The target is RecQ-mediated genome instability protein 2 from Gallus gallus: MAGEAASPPLKVLAAQLRAAGRGAGGTWRLSRTETGRAPLCLRAVWMQGTVLQVERGGGGSARLRDGSGHFTVLGVEDVPRGRPCLSAGKYVMVMGMVRACSPEPVLRAIKMTDLSENPVHEEMWGLEVEELHRVIP

Our starting binder is a nanobody, numbered sequentially along its chain: QLQLVESGGGLVQPGGSLRLSCEASGFTFSSYPMGWYRQAPGKQRELVAYITITGRTKYADSVKGRFTISRDNAKNTVYLQMNSLRPEDTAIYYCAKFDHLEGGGIKEYWGKGTPVTVSS

Modelled complex:
């Protein structure tokens, strides 16, 4: 499905990834049965969170927390503008590929942005994610 | 030429009520989340209330239960109903438009503000 593979990255919370199911062919899917809508494919995602820990070397990794749980981001030293994001306490946005969903979600980073200067990002993230999941066909 | 024009501010006694309005133009109003910030003298600007394109809301803890944000897409207007006002609510109140960028981040656009003073 060329169109499915080219879909924009999905905005998600850590708890949603942790609860994801496996679909055919080993893909992860987010169920929306409570609203009667089709599951969402979880391949490329946008996530936001506060940096808790950073491990240097080997492409680096960071452990983050959003309001719903923890997740780990790999390859953080290899992405553009990633270095300003790499200290505890920073609030960041990550675009990445889902590598694992449980027991803790893991992404491979493609893009990172430091959002710490404006607290509105953290304040609005949960509502933005939930809103978009309700309007995607 | 995006415009956000706030009105409805003024002087009110503690326990009183005010209703702020923000008329928007220069963009497709129904396509953007909106909100209200306030800034008291000597303080940082803070987000007071936020409303999504489908009408879901979020409030600062200091105003929950007292303030209500709403929107009327037909009138390109967002409202803030402020009840049970306290002296600590004294501030300039700013209407805001939020543009959530696909590549991350939020762009904010601000009105000029409407002053609210709560004192006896």
């Amino acid at each position: 499905m060329a169109g499915e593979a080219a879909s924009p990255p999905l905005k998600v919370l850590a708890a949603q990834l942790r609860a994801a199911g496996r679909g055919a062919g080993g893909t992860w899917r987010l169920s929306r049965t409570e609203t009667g809508r089709a599951p969402l494919c979880l391949r490329a995602v946008w996530m936001q969170g506060t940096v808790l820990q950073v491990e240097r070397g080997g492409g680096g990794s960071a452990r983050l927390r959003d309001g719903s749980g923890h997740f780990t981001v790999l390859g953080v030293e290899d992405v553009p503008r990633g270095r300003p994001c790499l200290s505890a306490g920073k609030y960041v946005m990550v675009m990445g590929m889902v590598r694992a969903c449980s027991p803790e979600p893991v992404l491979r980073a493609i893009k990172m942005t430091d959002l710490s200067e404006n607290p509105v990002h953290e304040e609005m993230w949960g509502l933005e994610v939930e809103e978009l999941h309700r309007v995607i066909p | 030429q995006l415009q956000l024009v706030e009105s409805g501010g003024g002087l009110v006694q503690p326990g009183g009520s005010l209703r702020l309005s923000c008329e928007a133009s220069g963009f497709t109003f129904s396509s953007y989340p909106m909100g209200w910030y306030r800034q008291a003298p000597g303080k940082q600007r803070e987000l007071v209330a936020y409303i999504t394109i489908t009408g879901r809301t979020k409030y600062a803890d200091s105003v929950k239960g007292r303030f209500t944000i709403s929107r009327d897409n037909a009138k390109n207007t967002v409202y803030l109903q402020m009840n049970s006002l306290r002296p600590e609510d004294t501030a300039i109140y700013y209407c805001a438009k939020f543009d959530h960028l696909e590549g991350g981040g939020i762009k904010e656009y601000w009105g000029k503000g409407t002053p609210v003073t709560v004192s006896s």

All the structures and binding outcomes here are computed predictions, not measurements.

We begin with three replacements in the binder, T52Y, T54M and E102I, and the model predicts greatly impaired binding compared with the starting design, our baseline. In that design, T52 and T54 of CDR2 both hydrogen-bond to the target's E131, while the backbone of E102 in CDR3 bonds to the target's W46. Larger side chains may fit poorly around E131, but the variant has no reliable pose in which to check that. We keep the baseline.

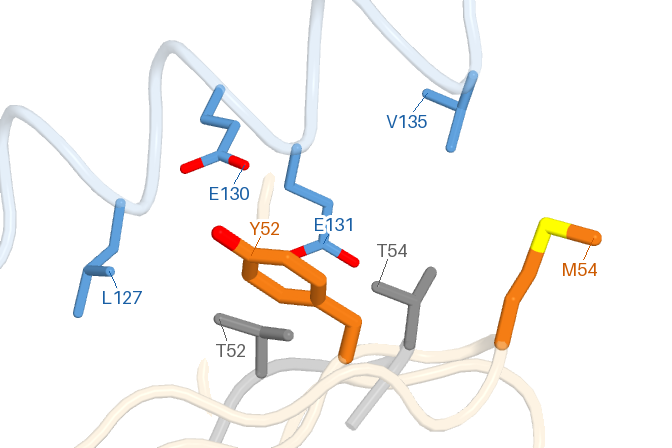
T52Y and T54M, with old side chains in gray, new ones in orange, and the target's L127, E130, E131 and V135 in blue. Each close-up shows one of several predicted models, with close polar atoms joined by dashes; the text goes by what most predictions agree on, which may be fewer bonds.

Next come T54S, R56K and I106V, and predicted affinity sinks far below the baseline. The binder's R56 ordinarily forms a salt bridge with the target's E130. Its I106 lies against the target's helical residues V120, H121 and M124, with a backbone hydrogen bond to H121. Each replacement is conservative, yet the model cannot place this variant with confidence, so the contacts leave the loss unexplained.

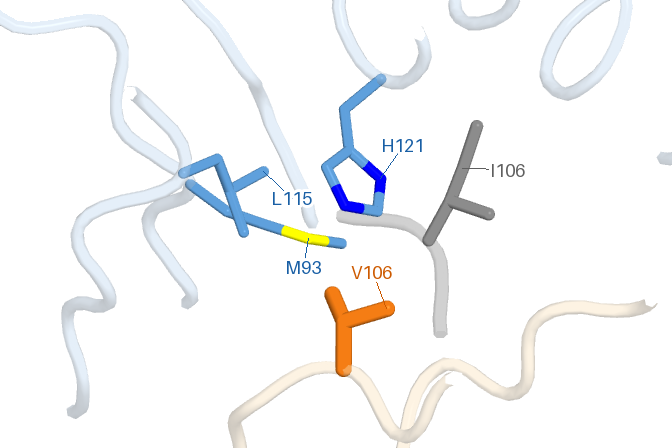
I106V near the target's M93, L115 and H121, with the old binder laid onto the new pose.

With T54R, R56H and H100Y, the modelled association deteriorates sharply. The original residues each engage a target glutamate: E131, E130 and E128, respectively. Histidine is shorter than arginine and usually neutral, so it may not sustain the salt bridge. However, the new pose is uncertain, and we cannot separate the three effects.

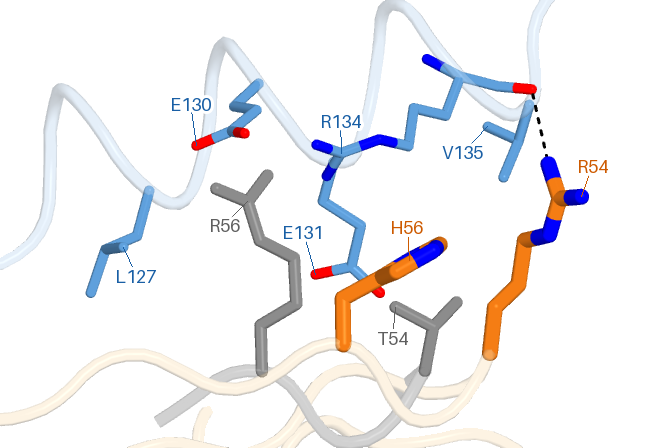
T54R and R56H beside the target's L127, E130, E131, R134 and V135.

Now take T54H alone, which seems to leave predicted affinity intact. Like threonine, histidine hydrogen-bonds to the target's E131 through both backbone and side chain, and it also reaches the target's V135. Elsewhere there are trades: the binder's K58 gains contact with the target's M124, for example, while its F98 loses it. Position 54 apparently accepts a larger residue that preserves the hydrogen bonding. With no gain, we stay with threonine.

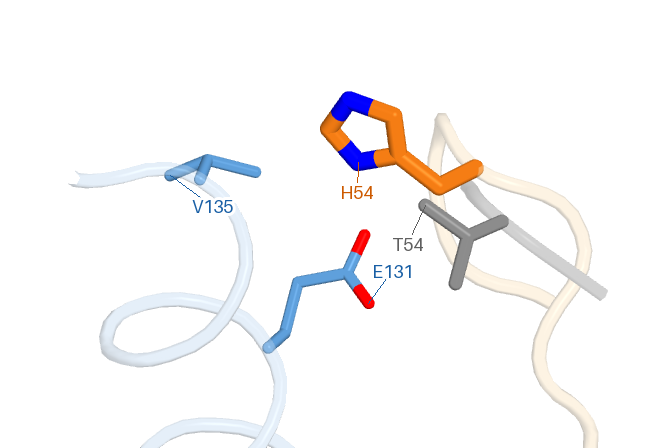
T54H with the target's E131 and V135.

Set H100E, G104V and I106S against the baseline, and the prediction is far worse. All three lie in CDR3. Glutamate at 100 could repel the target's E128, formerly a hydrogen-bond partner, and serine at 106 offers little to the target's hydrophobic V120 and M124. Valine also restricts the loop where glycine only grazed the target's M93. These remain inferences, since no dependable pose emerges.

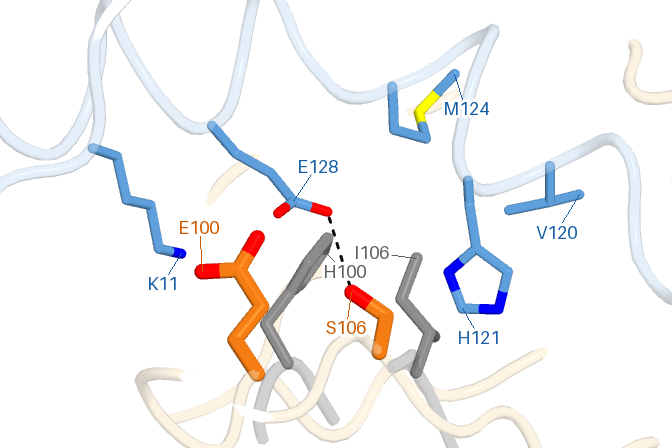
I106S and H100E among the target's K11, V120, H121, M124 and E128.

The computed verdict on T54R, R56N and I106T is that they hurt binding badly. The first two alter the binder's partners for the target's E131 and E130, and the third puts a hydroxyl where isoleucine met the target's V120, H121 and M124. Polarity may be unwelcome on that patch, but the variant's placement is too doubtful to tell. The starting design remains our baseline.

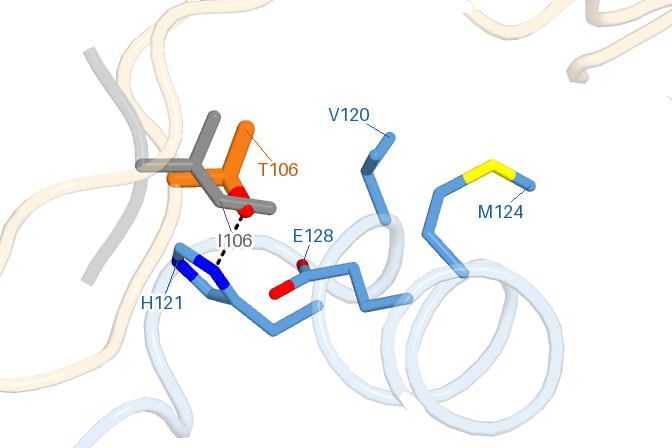
I106T with the target's V120, H121, M124 and E128.

For Y50F, G105L and I106V, the model predicts improved binding. In CDR2, phenylalanine keeps tyrosine's contacts with the target's M124 and L127, suggesting that the ring is enough for these hydrophobic neighbours. In CDR3, valine retains isoleucine's partners, and leucine at 105 rests against the target's H121, which glycine hardly reached.

Nearby, the backbone of the binder's G103 gains a hydrogen bond to the target's Q48, though framework residue L47 loses the target's M124. Fuller CDR3 packing is a plausible explanation, but the credit belongs to the set. All three replacements enter the baseline.

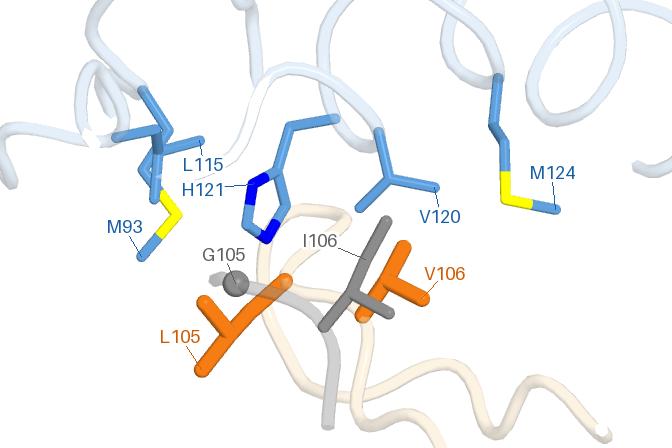
I106V and G105L with the target's M93, L115, V120, H121 and M124.

From there we try K58R, L101G and E102F, and expected affinity falls far below the new baseline. Beforehand, the binder's K58 makes a salt bridge and a hydrogen bond with the target's E123, its L101 skims the target's K11, and its E102 leans on the target's W46. A flexible glycine beside a bulky phenylalanine might reshape CDR3, but we have no trustworthy structure to show it. None is kept.

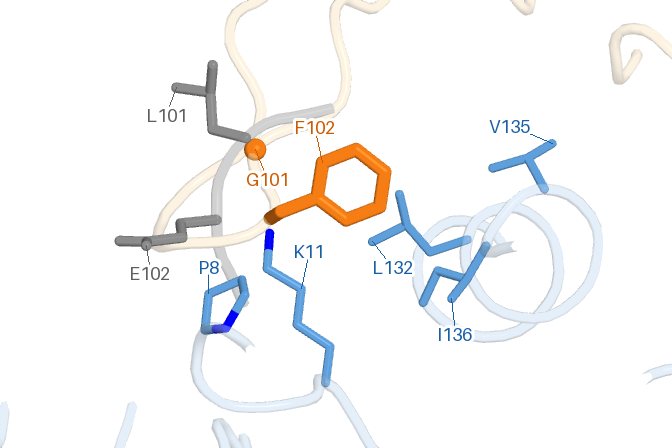
E102F and L101G with the target's P8, K11, L132, V135 and I136, the old binder superimposed on the new pose.

With E102G, L105N and E108P, the predicted association weakens greatly. The original CDR3 side chains all touch the target: position 102 at W46, 105 at H121, and 108 at N118 and V120. Glycine removes a side chain, asparagine makes a hydrophobic one polar, and proline constrains the backbone. Any of these could matter, and the unresolved pose cannot say which. The baseline stands.

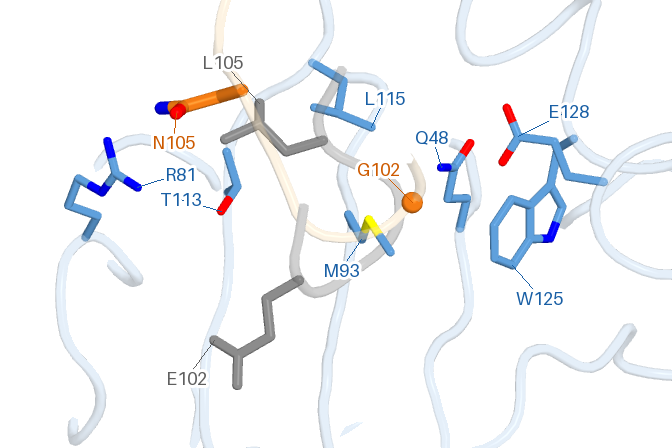
E102G and L105N near the target's Q48, M93, T113, L115 and W125, with the old binder laid onto the new pose.

Together, F50Y, T52S and R56N seem to diminish predicted affinity slightly. In CDR2, tyrosine still meets the target's M124 and L127, while serine keeps the hydrogen bond to the target's E131 without threonine's packing. Asparagine gives up the salt bridge to the target's E130, but hydrogen-bonds to the target's R134, where arginine faced a like charge. That compensation may soften the loss, although the binder's F98 and V106 also lose the target's M124. We leave this variant behind.

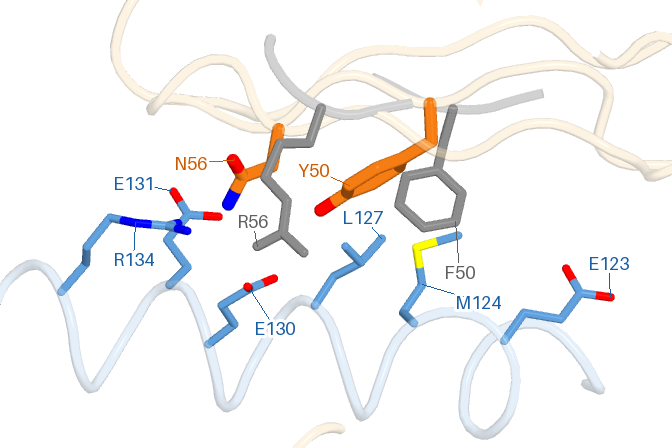
R56N and F50Y beside the target's E123, M124, L127, E130, E131 and R134.

Compare I53K, K58R and H100L with the baseline, and the prediction comes out better. Position 53 in CDR2 only brushes the target's E131, before and after. Arginine at 58 exchanges lysine's polar bonds to the target's E123 for packing against the target's L127. Leucine at 100 in CDR3 loses the hydrogen bond to the target's E128 but still lies against that residue and M124.

Perhaps this helical surface rewards nonpolar contact more than those particular bonds, which must compete with water. The contacts do not settle it, and no single replacement can claim the gain. All three are carried forward.

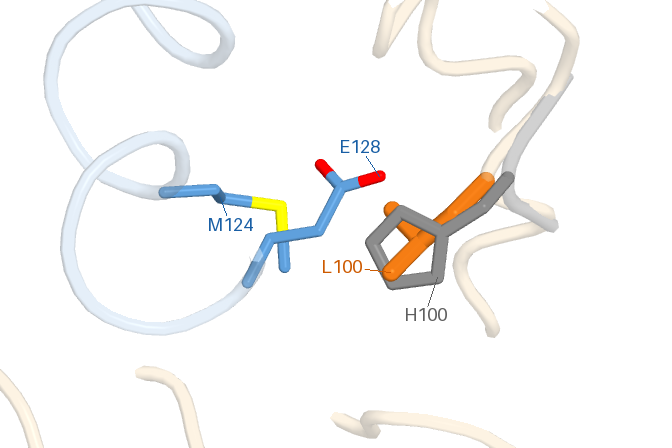
H100L with the target's M124 and E128.

The model's verdict on F50Y, R58K and V106I is that together they hardly matter for binding. Tyrosine gains a hydrogen bond to the target's E128 but loses contact with its E123. Lysine leaves the target's L127 for E123 and M124, and isoleucine keeps valine's partners. Meanwhile, the binder's T52 loses its hydrogen bond to the target's E131. Gains and losses may cancel, and the baseline is unchanged.

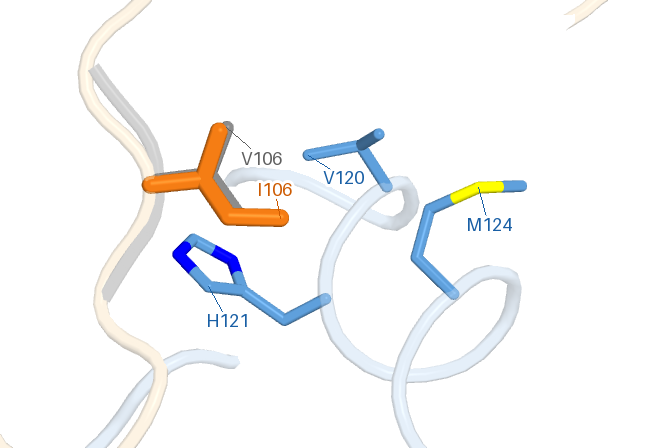
V106I beside the target's V120, H121 and M124.

For G103L alone, the model predicts severely impaired binding. This CDR3 glycine hydrogen-bonds through its backbone to the target's Q48. Leucine instead contacts the target's W46 and K111, and its backbone bonds to the target's T113. But the binder's E102 comes off W46, and its F98 comes off the target's M124. The added side chain seems to seat the loop differently, at a cost its new contacts do not repay. Glycine stays.

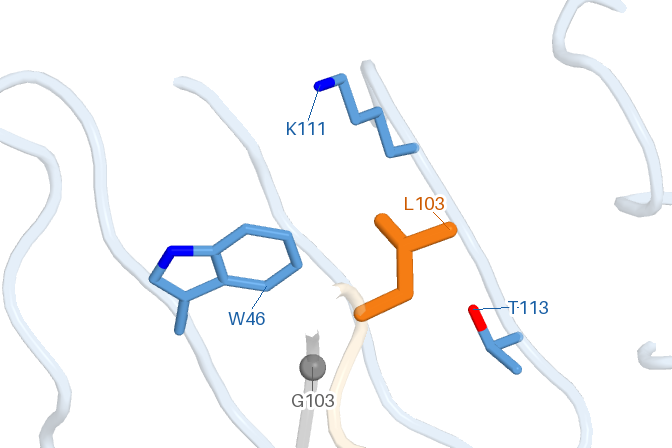
G103L with the target's W46, K111 and T113, the old binder superimposed on the new pose.

Now V106I comes by itself, and predicted affinity edges slightly above the baseline. Both residues touch the target's V120, H121 and M124 and make the same backbone hydrogen bond to H121. Isoleucine's extra carbon may fill this patch a little better. The contacts themselves do not explain the gain, and the binder's L105 even loses its hold on H121. Isoleucine returns to the baseline.

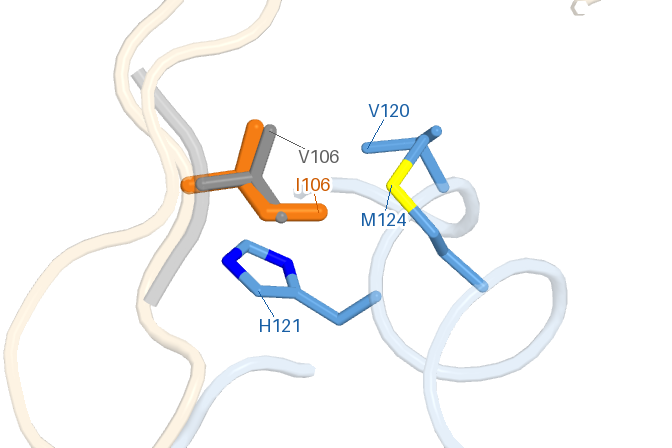
V106I against the target's V120, H121 and M124.

With E108L, the modelled association seems to hold. This glutamate near the end of CDR3 hydrogen-bonds to the target's N118, which leucine scarcely reaches. Elsewhere, the binder's F50 and K53 gain packing, while its T54 and G104 lose hydrogen bonds. The bond to N118 therefore looks dispensable, but leucine brings no advantage, and we keep glutamate.

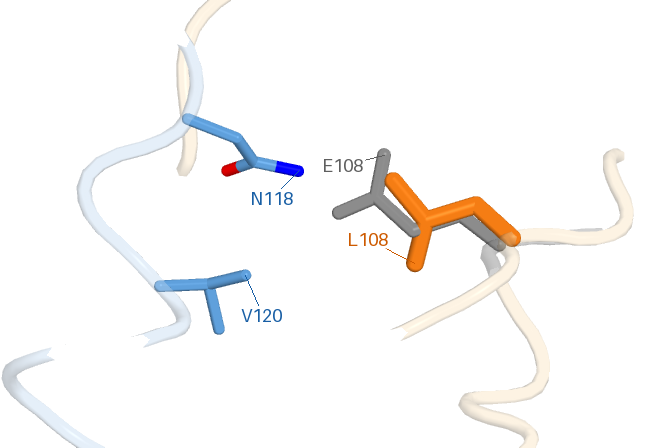
E108L with the target's N118 and V120.

The combination of F50Y, E102G and I106V seems to diminish predicted affinity greatly. Tyrosine keeps the target's M124 and L127 but loses its E123, valine retains isoleucine's partners, and glycine all but gives up the target's W46. We have seen valine alone cost little, and tyrosine appear in variants with small or no losses. Suspicion thus falls on E102G, which removes packing and may loosen CDR3, although it is not tested in isolation. We keep none of them.

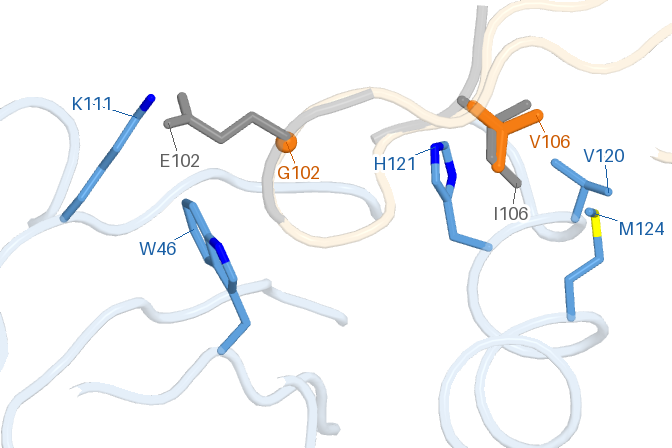
I106V and E102G with the target's W46, K111, V120, H121 and M124.

Put L105G against the baseline, and the prediction is far worse. In this baseline, the CDR3 leucine rests on the target's M93, a good hydrophobic match, whereas glycine only skims the target's M93, L115 and H121. Its neighbours suffer too: the binder's E102 loses the target's W46, and its G103 loses the bond to the target's Q48. Since this replacement comes alone, we can infer that leucine matters here, probably by helping to seat the loop. Leucine stays.

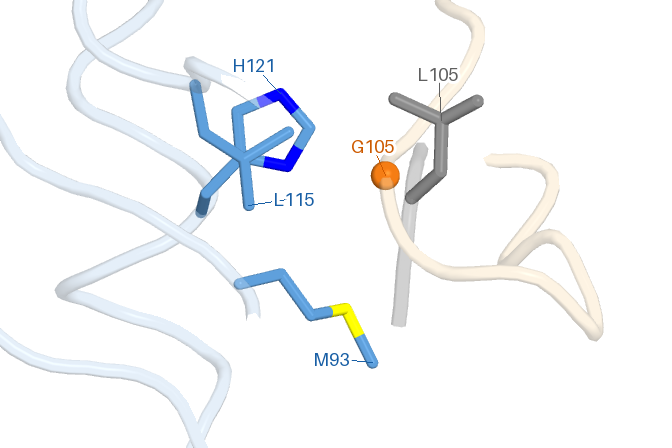
L105G with the target's M93, L115 and H121.

The best design overall therefore carries Y50F, I53K, K58R, H100L and G105L, with the original isoleucine restored at 106. It is predicted to bind far better than the start, and its interface is modelled with confidence. Here is its sequence: QLQLVESGGGLVQPGGSLRLSCEASGFTFSSYPMGWYRQAPGKQRELVAFITKTGRTRYADSVKGRFTISRDNAKNTVYLQMNSLRPEDTAIYYCAKFDLLEGGLIKEYWGKGTPVTVSS

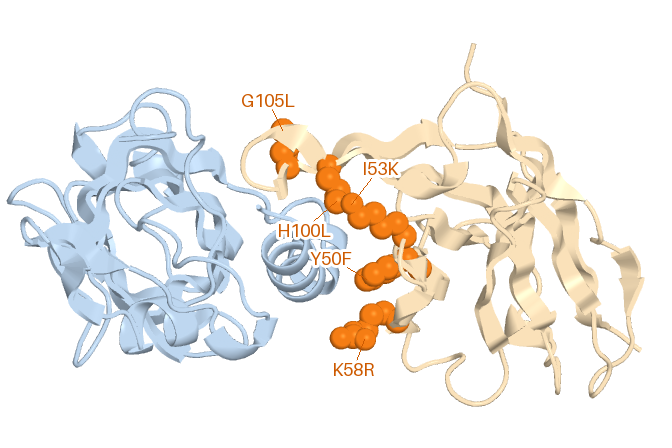
The whole final complex, with the target in pale blue, the binder in pale orange, and side chains that differ from the start as orange spheres.

So what does this target want from a binder? The predictions favor largely hydrophobic cover for its helical surface at V120, H121, M124, L127 and E128. The binder supplies that with P33, aromatic rings at 50 and 98, leucine at 100, and isoleucine, slightly ahead of valine, at 106. Its T52, R56 and R58 also lie against the target's L127. The support for F50, K53, R58 and L100 comes only from combined replacements.

At the target's acidic E130 and E131, the favored designs offer arginine at binder position 56 and a hydrogen-bonding residue at 54, either threonine or histidine. Over the target's strands, they keep binder E102 against W46, a glycine at 103 whose backbone reaches Q48, and a leucine at 105 against M93. Binder position 108 is more forgiving, accepting leucine as well as glutamate.

The clearest things to avoid, according to the predictions, are bulk at binder position 103 and loss of the side chain at 105. With less certainty, because those replacements always come in groups, they also argue against removing the binder's E102 or putting a small polar residue at 106.